Q: The target is transcription elongation factor GreA from Mycoplasmatota: MEEKNKIYLTQETIKKYEEEKWHLINVERPAVILEIKEARQQGDLSENAEYDAAREKQGQIEDRITELENILSNAISIQESHSDKIGLGSVVRILNQSTGKERTFKIVGSFDTDPTQNKISYESPLAKSIIGFSKGDVVEIDAPDKYTTKILSVNDK

The starting minibinder is: SKEERLRKYGEMLLEAIQKHGLKEFKEVYVPAFPKKEQVEYLKYLKENFGEYLTEEEIKEIDRIIEIYENQ

Folding the sequences together gives this model.
């Protein structure tokens, strides 16, 4: 049996990748095929910069299509969580007890990680420190300088 | 690609430290990634954007890298 990597994605990201794949297949690929045909009609392919550039672009397009196909074929959709325990897909609000700052995070897969949008990797120390806990729990965050937080809500409850 | 990912998150971490300061950088932005990725992004940040970092920031970045490479 062949081992496969699971890729956890939001539905939004799955839709974005499907749209990107569609655009590459139906717009970019036909365009670069035409560019190659037109460059070949110039005659001398050994010194044809247009032909070389078009071939490189074609390779990039085909590589990205293959990458997207692999991502989508291994994708597992992160469903909205209704659990009162923190896990993958949870939206969690926490209070940093030393600063009084509140923050809200969504626990996502590696492809969706973006701390500037409050999306943290489920494999990260920040997520791992809070997974399995519930509203009211006080936990220590495994950051480079450790600190404590209180869990204020899980999935808006 | 790997180089594009390193540049993306290395640049994001540079912006985070400049806009939010070293404390928030360490509490929120760095630990949002798996530890192996943190090391990769921090090395990229230092190697490619070290000119934009203070001596204190570089020292802390080196400390974090050493912590996680020894685990």
């Amino acid at each position: 049996m062949e081992e496969k990597n699971k890729i956890y994605l939001t539905q939004e990201t799955i839709k974005k990748y499907e749209e990107e794949k569609w655009h590459l297949i139906n717009v970019e690929r036909p365009a670069v095929i035409l560019e190659i045909k037109e460059a070949r009609q110039q005659g001398d392919l050994s010194e044809n910069a247009e032909y070389d550039a078009a071939r490189e672009k074609q390779g990039q397009i085909e590589d990205r299509i293959t990458e997207l196909e692999n991502i989508l074929s291994n994708a597992i959709s992160i469903q909205e969580s209704h659990s009162d325990k923190i896990g993958l897909g949870s939206v969690v609000r926490i209070l940093n007890q030393s600063t009084g700052k509140e923050r809200t995070f969504k626990i996502v897969g590696s492809f969706d990680t973006d701390p500037t949008q409050n999306k943290i990797s489920y494999e990260s120390p920040l997520a791992k420190s809070i997974i399995g806990f519930s509203k009211g729990d006080v936990v220590e965050i495994d950051a480079p300088d450790k600190y404590t937080t209180k869990i204020l809500s899980v999935n808006d409850k | 690609s790997k180089e594009e990912r390193l540049r993306k998150y290395g640049e994001m971490l540079l912006e985070a430290i400049q806009k939010h300061g070293l404390k928030e950088f360490k509490e929120v932005y760095v630990p949002a990634f798996p530890k192996k990725e943190q090391v990769e992004y921090l090395k990229y940040l230092k190697e490619n954007f070290g000119e934009y970092l203070t001596e204190e920031e570089i020292k802390e970045i080196d400390r974090i890298i050493e912590i996680y490479e020894n685990q």

A: Every structure and outcome here is a computed prediction, not an experimental measurement.

Q: The first round is Tyr68Phe, in binder helix 4, where the tyrosine grazes target Asp142, Ala143 and Pro144. Should it go into affinity maturation?

A: No, it is predicted to undermine binding badly, so the starting design remains the incumbent, the base for each substitution. Phe68 has no steady contact, and the backbones of binder Pro31 and Ala32 lose hydrogen bonds to target Ser124 and Ser121. The hydroxyl may help indirectly.

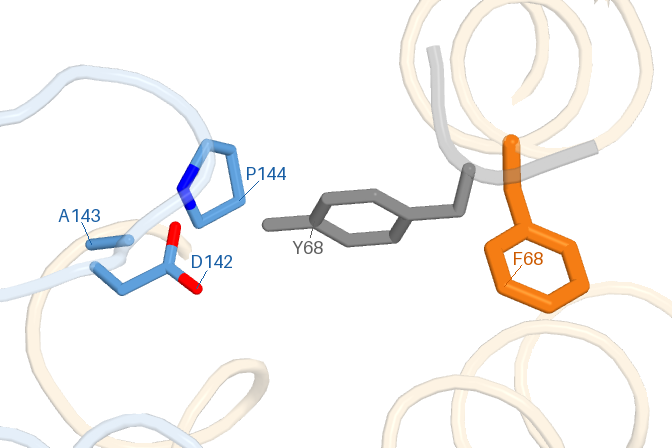
Tyr68Phe beside target Asp142, Ala143 and Pro144, with the old side chain gray, the new orange and target residues blue. Dashes in these pictures mark polar contacts in a single prediction; a bond that most other predictions lack is treated as absent in the text.

Q: Binder Tyr29, in helix 2, rests against target Pro115. Does binding rise after Tyr29His?

A: No, predicted binding falls. Histidine still meets Pro115, but its smaller, more polar ring probably covers the proline less well.

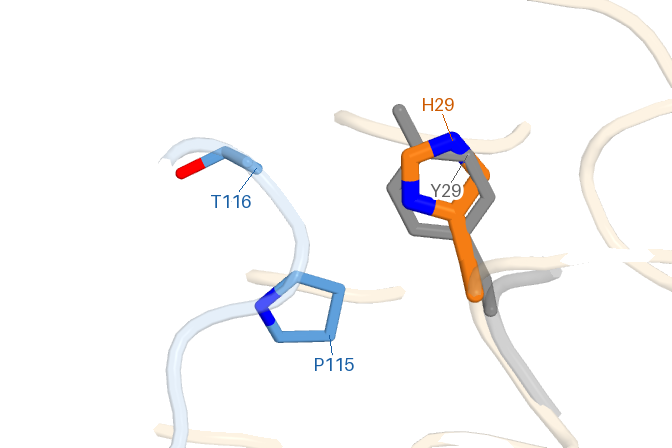
Tyr29His beside target Pro115 and Thr116.

Q: Binder Ile64, in helix 4, leans on target Pro144. True or false: Ile64Met changes binding very little.

A: False; modelled binding deteriorates sharply, and the binder cannot be placed reliably. Flexible methionine may lack the firm fit of branched isoleucine.

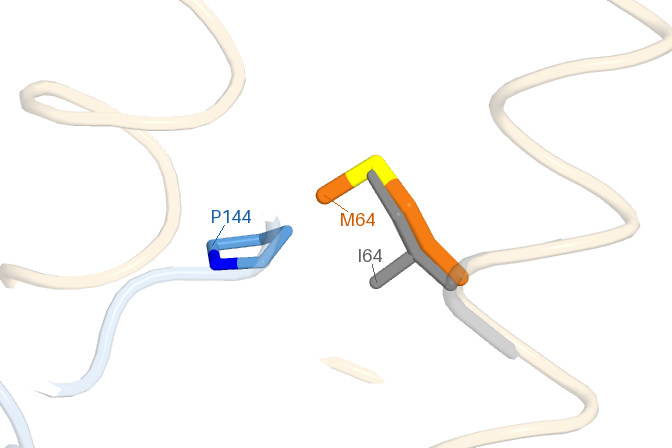
Ile64Met overlaid on the earlier pose, beside target Pro144.

Q: Binder Glu37, in helix 3, only brushes target Ser110. Does Glu37Lys sacrifice binding strength?

A: Yes, much of the predicted strength goes, leaving no trustworthy pose. Charge reversal could be responsible, but so faint a contact explains little.

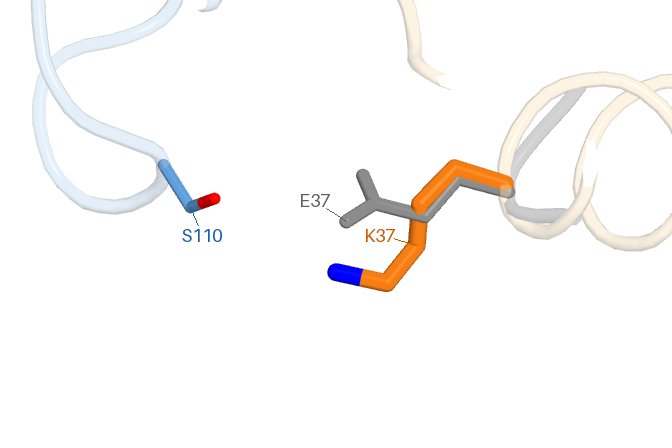
Glu37Lys overlaid on the earlier pose, beside target Ser110.

Q: Binder Glu27, in helix 2, hydrogen-bonds to target Asn96 and meets target Tyr147 through packing and a backbone hydrogen bond. Would Glu27Pro hold the target more firmly?

A: No, far less firmly in the prediction, with the placement uncertain. Proline lacks both the carboxylate and a backbone amide hydrogen, and may distort the helix.

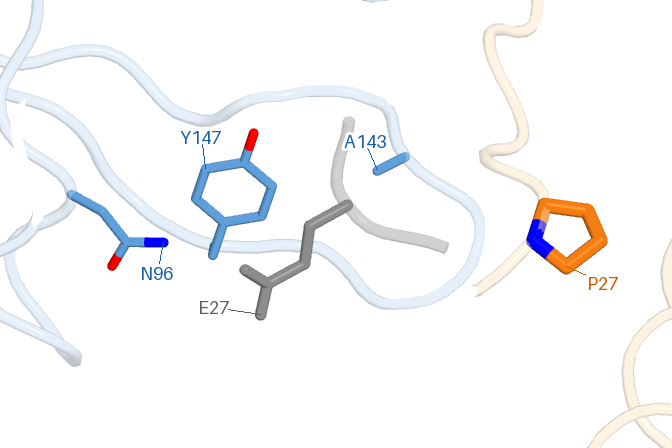
Glu27Pro overlaid on the earlier pose, beside target Asn96, Ala143 and Tyr147.

Q: Pro34, in a binder loop, lies against target Ser121 and Glu123. How does Pro34Ile affect recognition?

A: Computed recognition suffers greatly, and no convincing arrangement emerges. Proline's rigid ring plausibly holds the loop in shape.

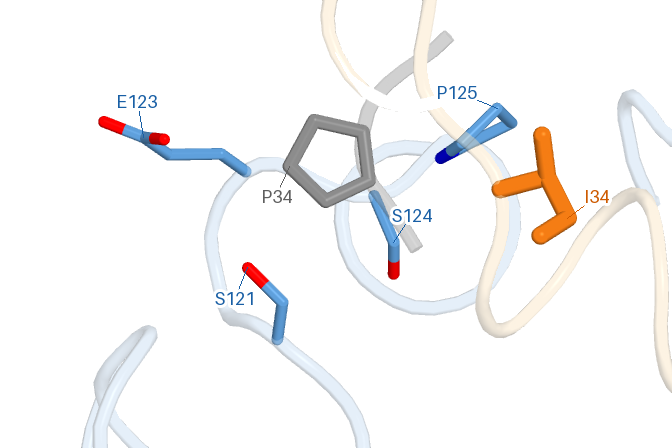
Pro34Ile overlaid on the earlier pose, beside target Ser121, Glu123, Ser124 and Pro125.

Q: Ile64Leu changes the binder isoleucine touching target Pro144. Should it be carried forward?

A: No, it is expected to weaken binding. Leu64 still touches Pro144, joined by binder Ile67 and Tyr68. However, binder Glu24 and Lys26 lose salt bridges to target Arg103 and Asp145, and binder Glu27 loses its backbone bond to target Tyr147. With methionine also disfavored, isoleucine's particular shape seems to matter.

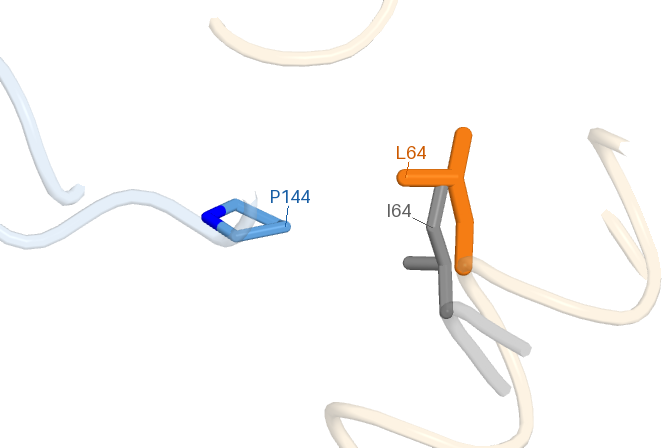
Ile64Leu beside target Pro144.

Q: Binder Arg63, in helix 4, forms a salt bridge with target Asp145. Does binding rise after Arg63Leu?

A: No, predicted binding falls steeply. Leu63 finds no lasting partner and the binder shifts, losing its Glu24 bridges to target Lys101 and Arg103 and its Glu27 backbone bond to target Tyr147. The charge pair probably anchors the binder's orientation.

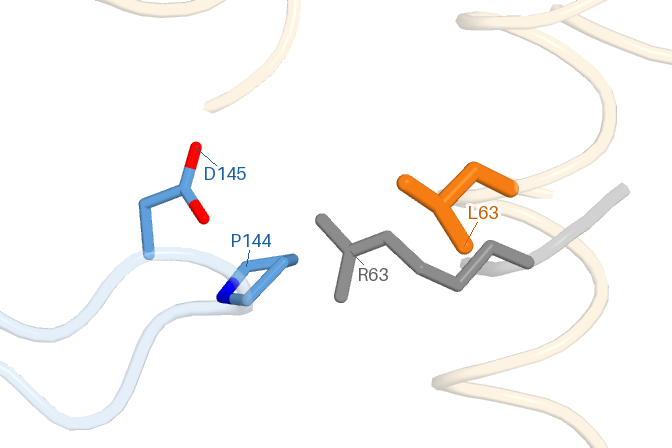
Arg63Leu beside target Pro144 and Asp145.

Q: True or false: Glu37Met, at the binder glutamate skimming target Ser110, changes binding very little.

A: False; computed binding deteriorates severely, with no dependable pose. Methionine is neutral, so lysine's positive charge is unlikely to be the whole problem here.

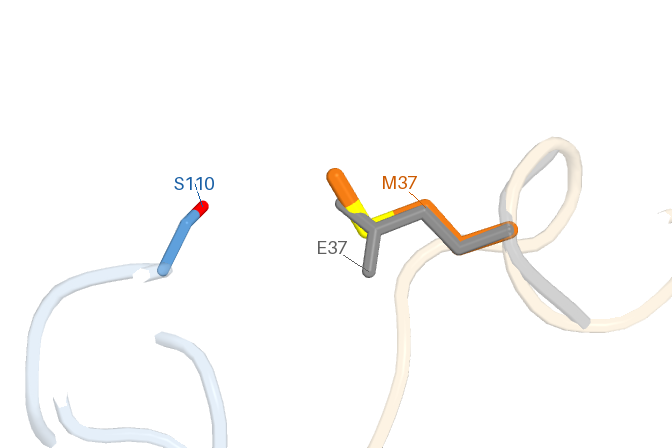
Glu37Met overlaid on the earlier pose, beside target Ser110.

Q: Ala32, in the binder loop, nestles against target Pro115 and Ile120 and bonds backbone to backbone with target Ser121. Does Ala32Tyr sacrifice strength?

A: Yes, the predicted loss is large and the binder's position unresolved. A phenol ring probably cannot fit where a methyl group sits.

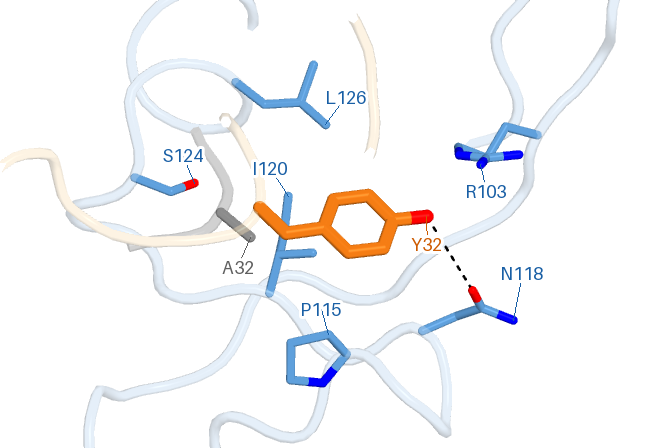
Ala32Tyr among target Arg103, Pro115, Asn118, Ile120, Ser124 and Leu126.

Q: With Glu37Leu, again at the faint contact with target Ser110, would the binder hold on more firmly?

A: No, the modelled hold is much weaker. Leu37 makes no stable contact. Binder Ile67 and Tyr68 reach target Pro144, but binder Tyr9 loses its hydrogen bond to the target Thr113 backbone, and binder Glu24 loses its salt bridges. Glutamate may support the binder's own structure or charge balance.

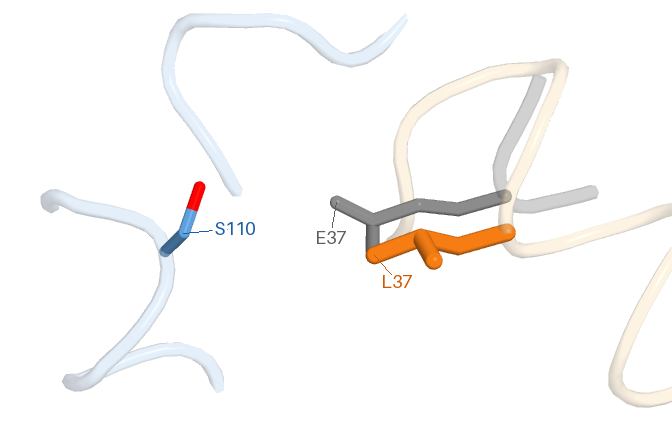
Glu37Leu beside target Ser110.

Q: Binder His20, in helix 1, has no consistent contact with the target. What does His20Gln do to recognition?

A: Predicted recognition improves, and this becomes the incumbent. Gln20 also stays clear of the target, while binder Val30 now touches target Pro144. The helices may settle differently, though the contacts do not show how.

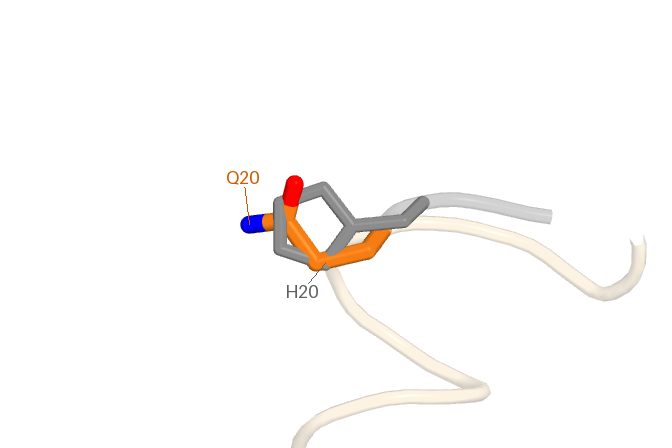
His20Gln, with no target residue near enough to draw.

Q: In this incumbent, binder Glu27 contacts target Asn96 and Tyr147 and also bridges to target Arg103. Should Glu27Trp go into affinity maturation?

A: No, it is predicted to undermine binding heavily. Trp27 keeps the packing and backbone bond with Tyr147, but the Asn96 and Arg103 links vanish and the binder moves. As with proline, losing the carboxylate is a likely cost.

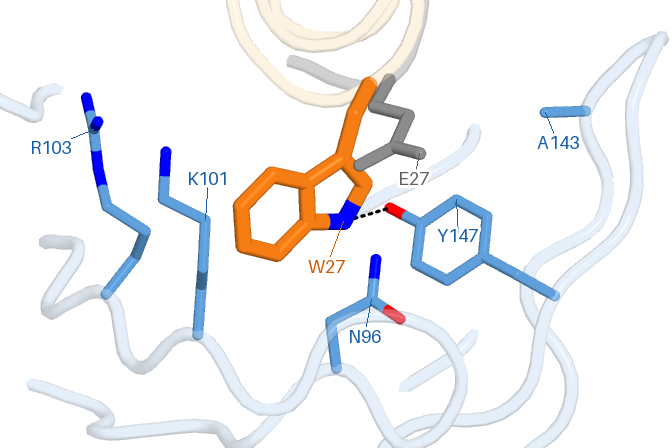
Glu27Trp among target Asn96, Lys101, Arg103, Ala143 and Tyr147.

Q: Binder Pro31, in helix 2, touches target Ala143 and Pro144, and its backbone hydrogen-bonds to target Ser124 and Leu126. Does binding rise after Pro31Val?

A: Yes, predicted binding rises, and the substitution joins His20Gln in the incumbent. Val31 keeps those hydrogen bonds and fits against target Pro125, Leu126 and Ala143, which probably suit its branched, nonpolar side chain. Binder Ile67 and Tyr68 also reach target Pro144, although they do so in some disfavored variants too.

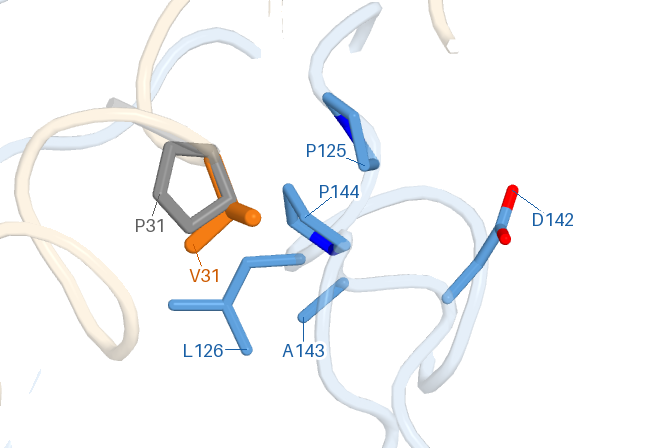
Pro31Val among target Pro125, Leu126, Asp142, Ala143 and Pro144.

Q: Binder Glu60, in helix 4, sits near the like charge of target Asp145. True or false: Glu60Asp changes binding very little.

A: True, as computed, and the incumbent keeps Glu60. The shorter Asp60 has no persistent contact, and binder Tyr29 gains packing against target Thr116. Any relief of repulsion seems too small to matter.

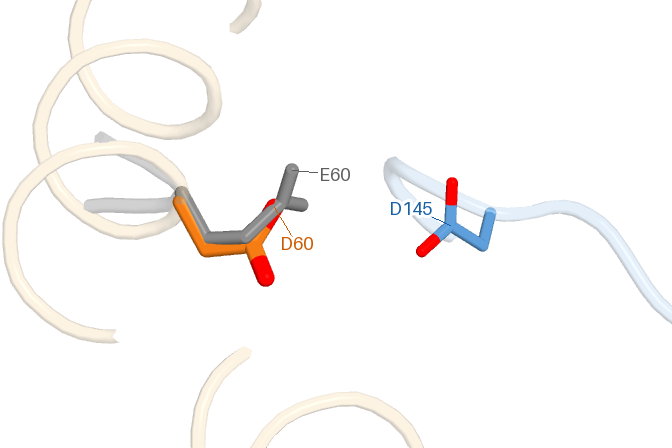
Glu60Asp beside target Asp145.

Q: Does Tyr29Gln, replacing the binder ring that lies on target Pro115, sacrifice strength?

A: Yes, modelled strength drops sharply. Gln29 hardly reaches Pro115. Together with histidine, this suggests that the proline is best covered by a broad aromatic face.

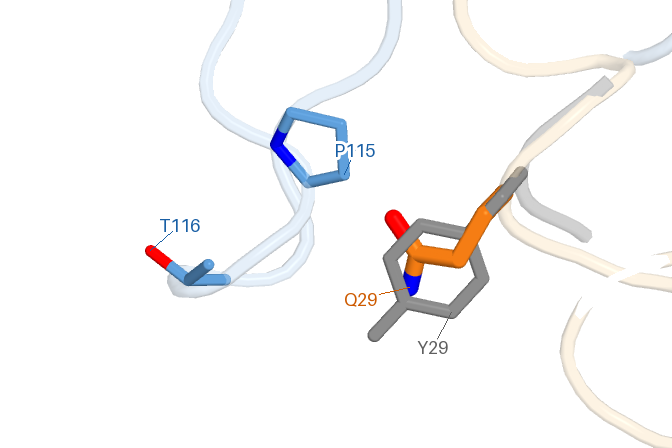
Tyr29Gln beside target Pro115 and Thr116.

Q: Which design is best overall?

A: The one carrying His20Gln and Pro31Val, which has a confidently modelled interface and is predicted to bind far better than the start: SKEERLRKYGEMLLEAIQKQGLKEFKEVYVVAFPKKEQVEYLKYLKENFGEYLTEEEIKEIDRIIEIYENQ

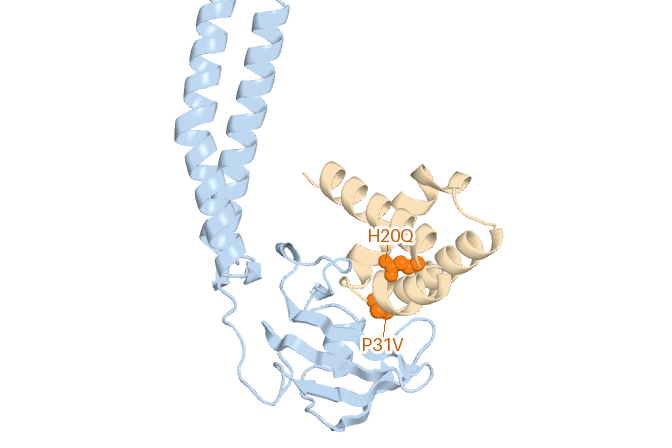
The final complex, with the target pale blue, the binder pale orange, and the His20Gln and Pro31Val side chains as orange spheres.

Q: What does this target want from a binder?

A: The predictions favor close nonpolar packing around the target's prolines. Target Pro115 takes binder Met12, Phe33, an aromatic Tyr29 and a small Ala32. Target Pro125 and Leu126 suit binder Val31, while target Pro144 takes binder Val30, Ile64, Ile67 and Tyr68. Backbone hydrogen bonds at binder positions 31 and 32, with a rigid Pro34 nearby, appear to secure this core.

Around it, they favor complementary charges: acidic binder Glu24 and Glu27 toward the target's Lys101 and Arg103 patch, and basic binder Lys26 and Arg63 toward target Asp145. Away from the interface, glutamine is preferred to histidine at binder position 20.

In the binder, they argue against bulk at 32, smaller polar side chains at 29, reshaping 34 or 64, and removing the charge at 27 or 63. They also favor keeping Glu37 and the Tyr68 hydroxyl, so a faint contact does not make a residue safe to replace.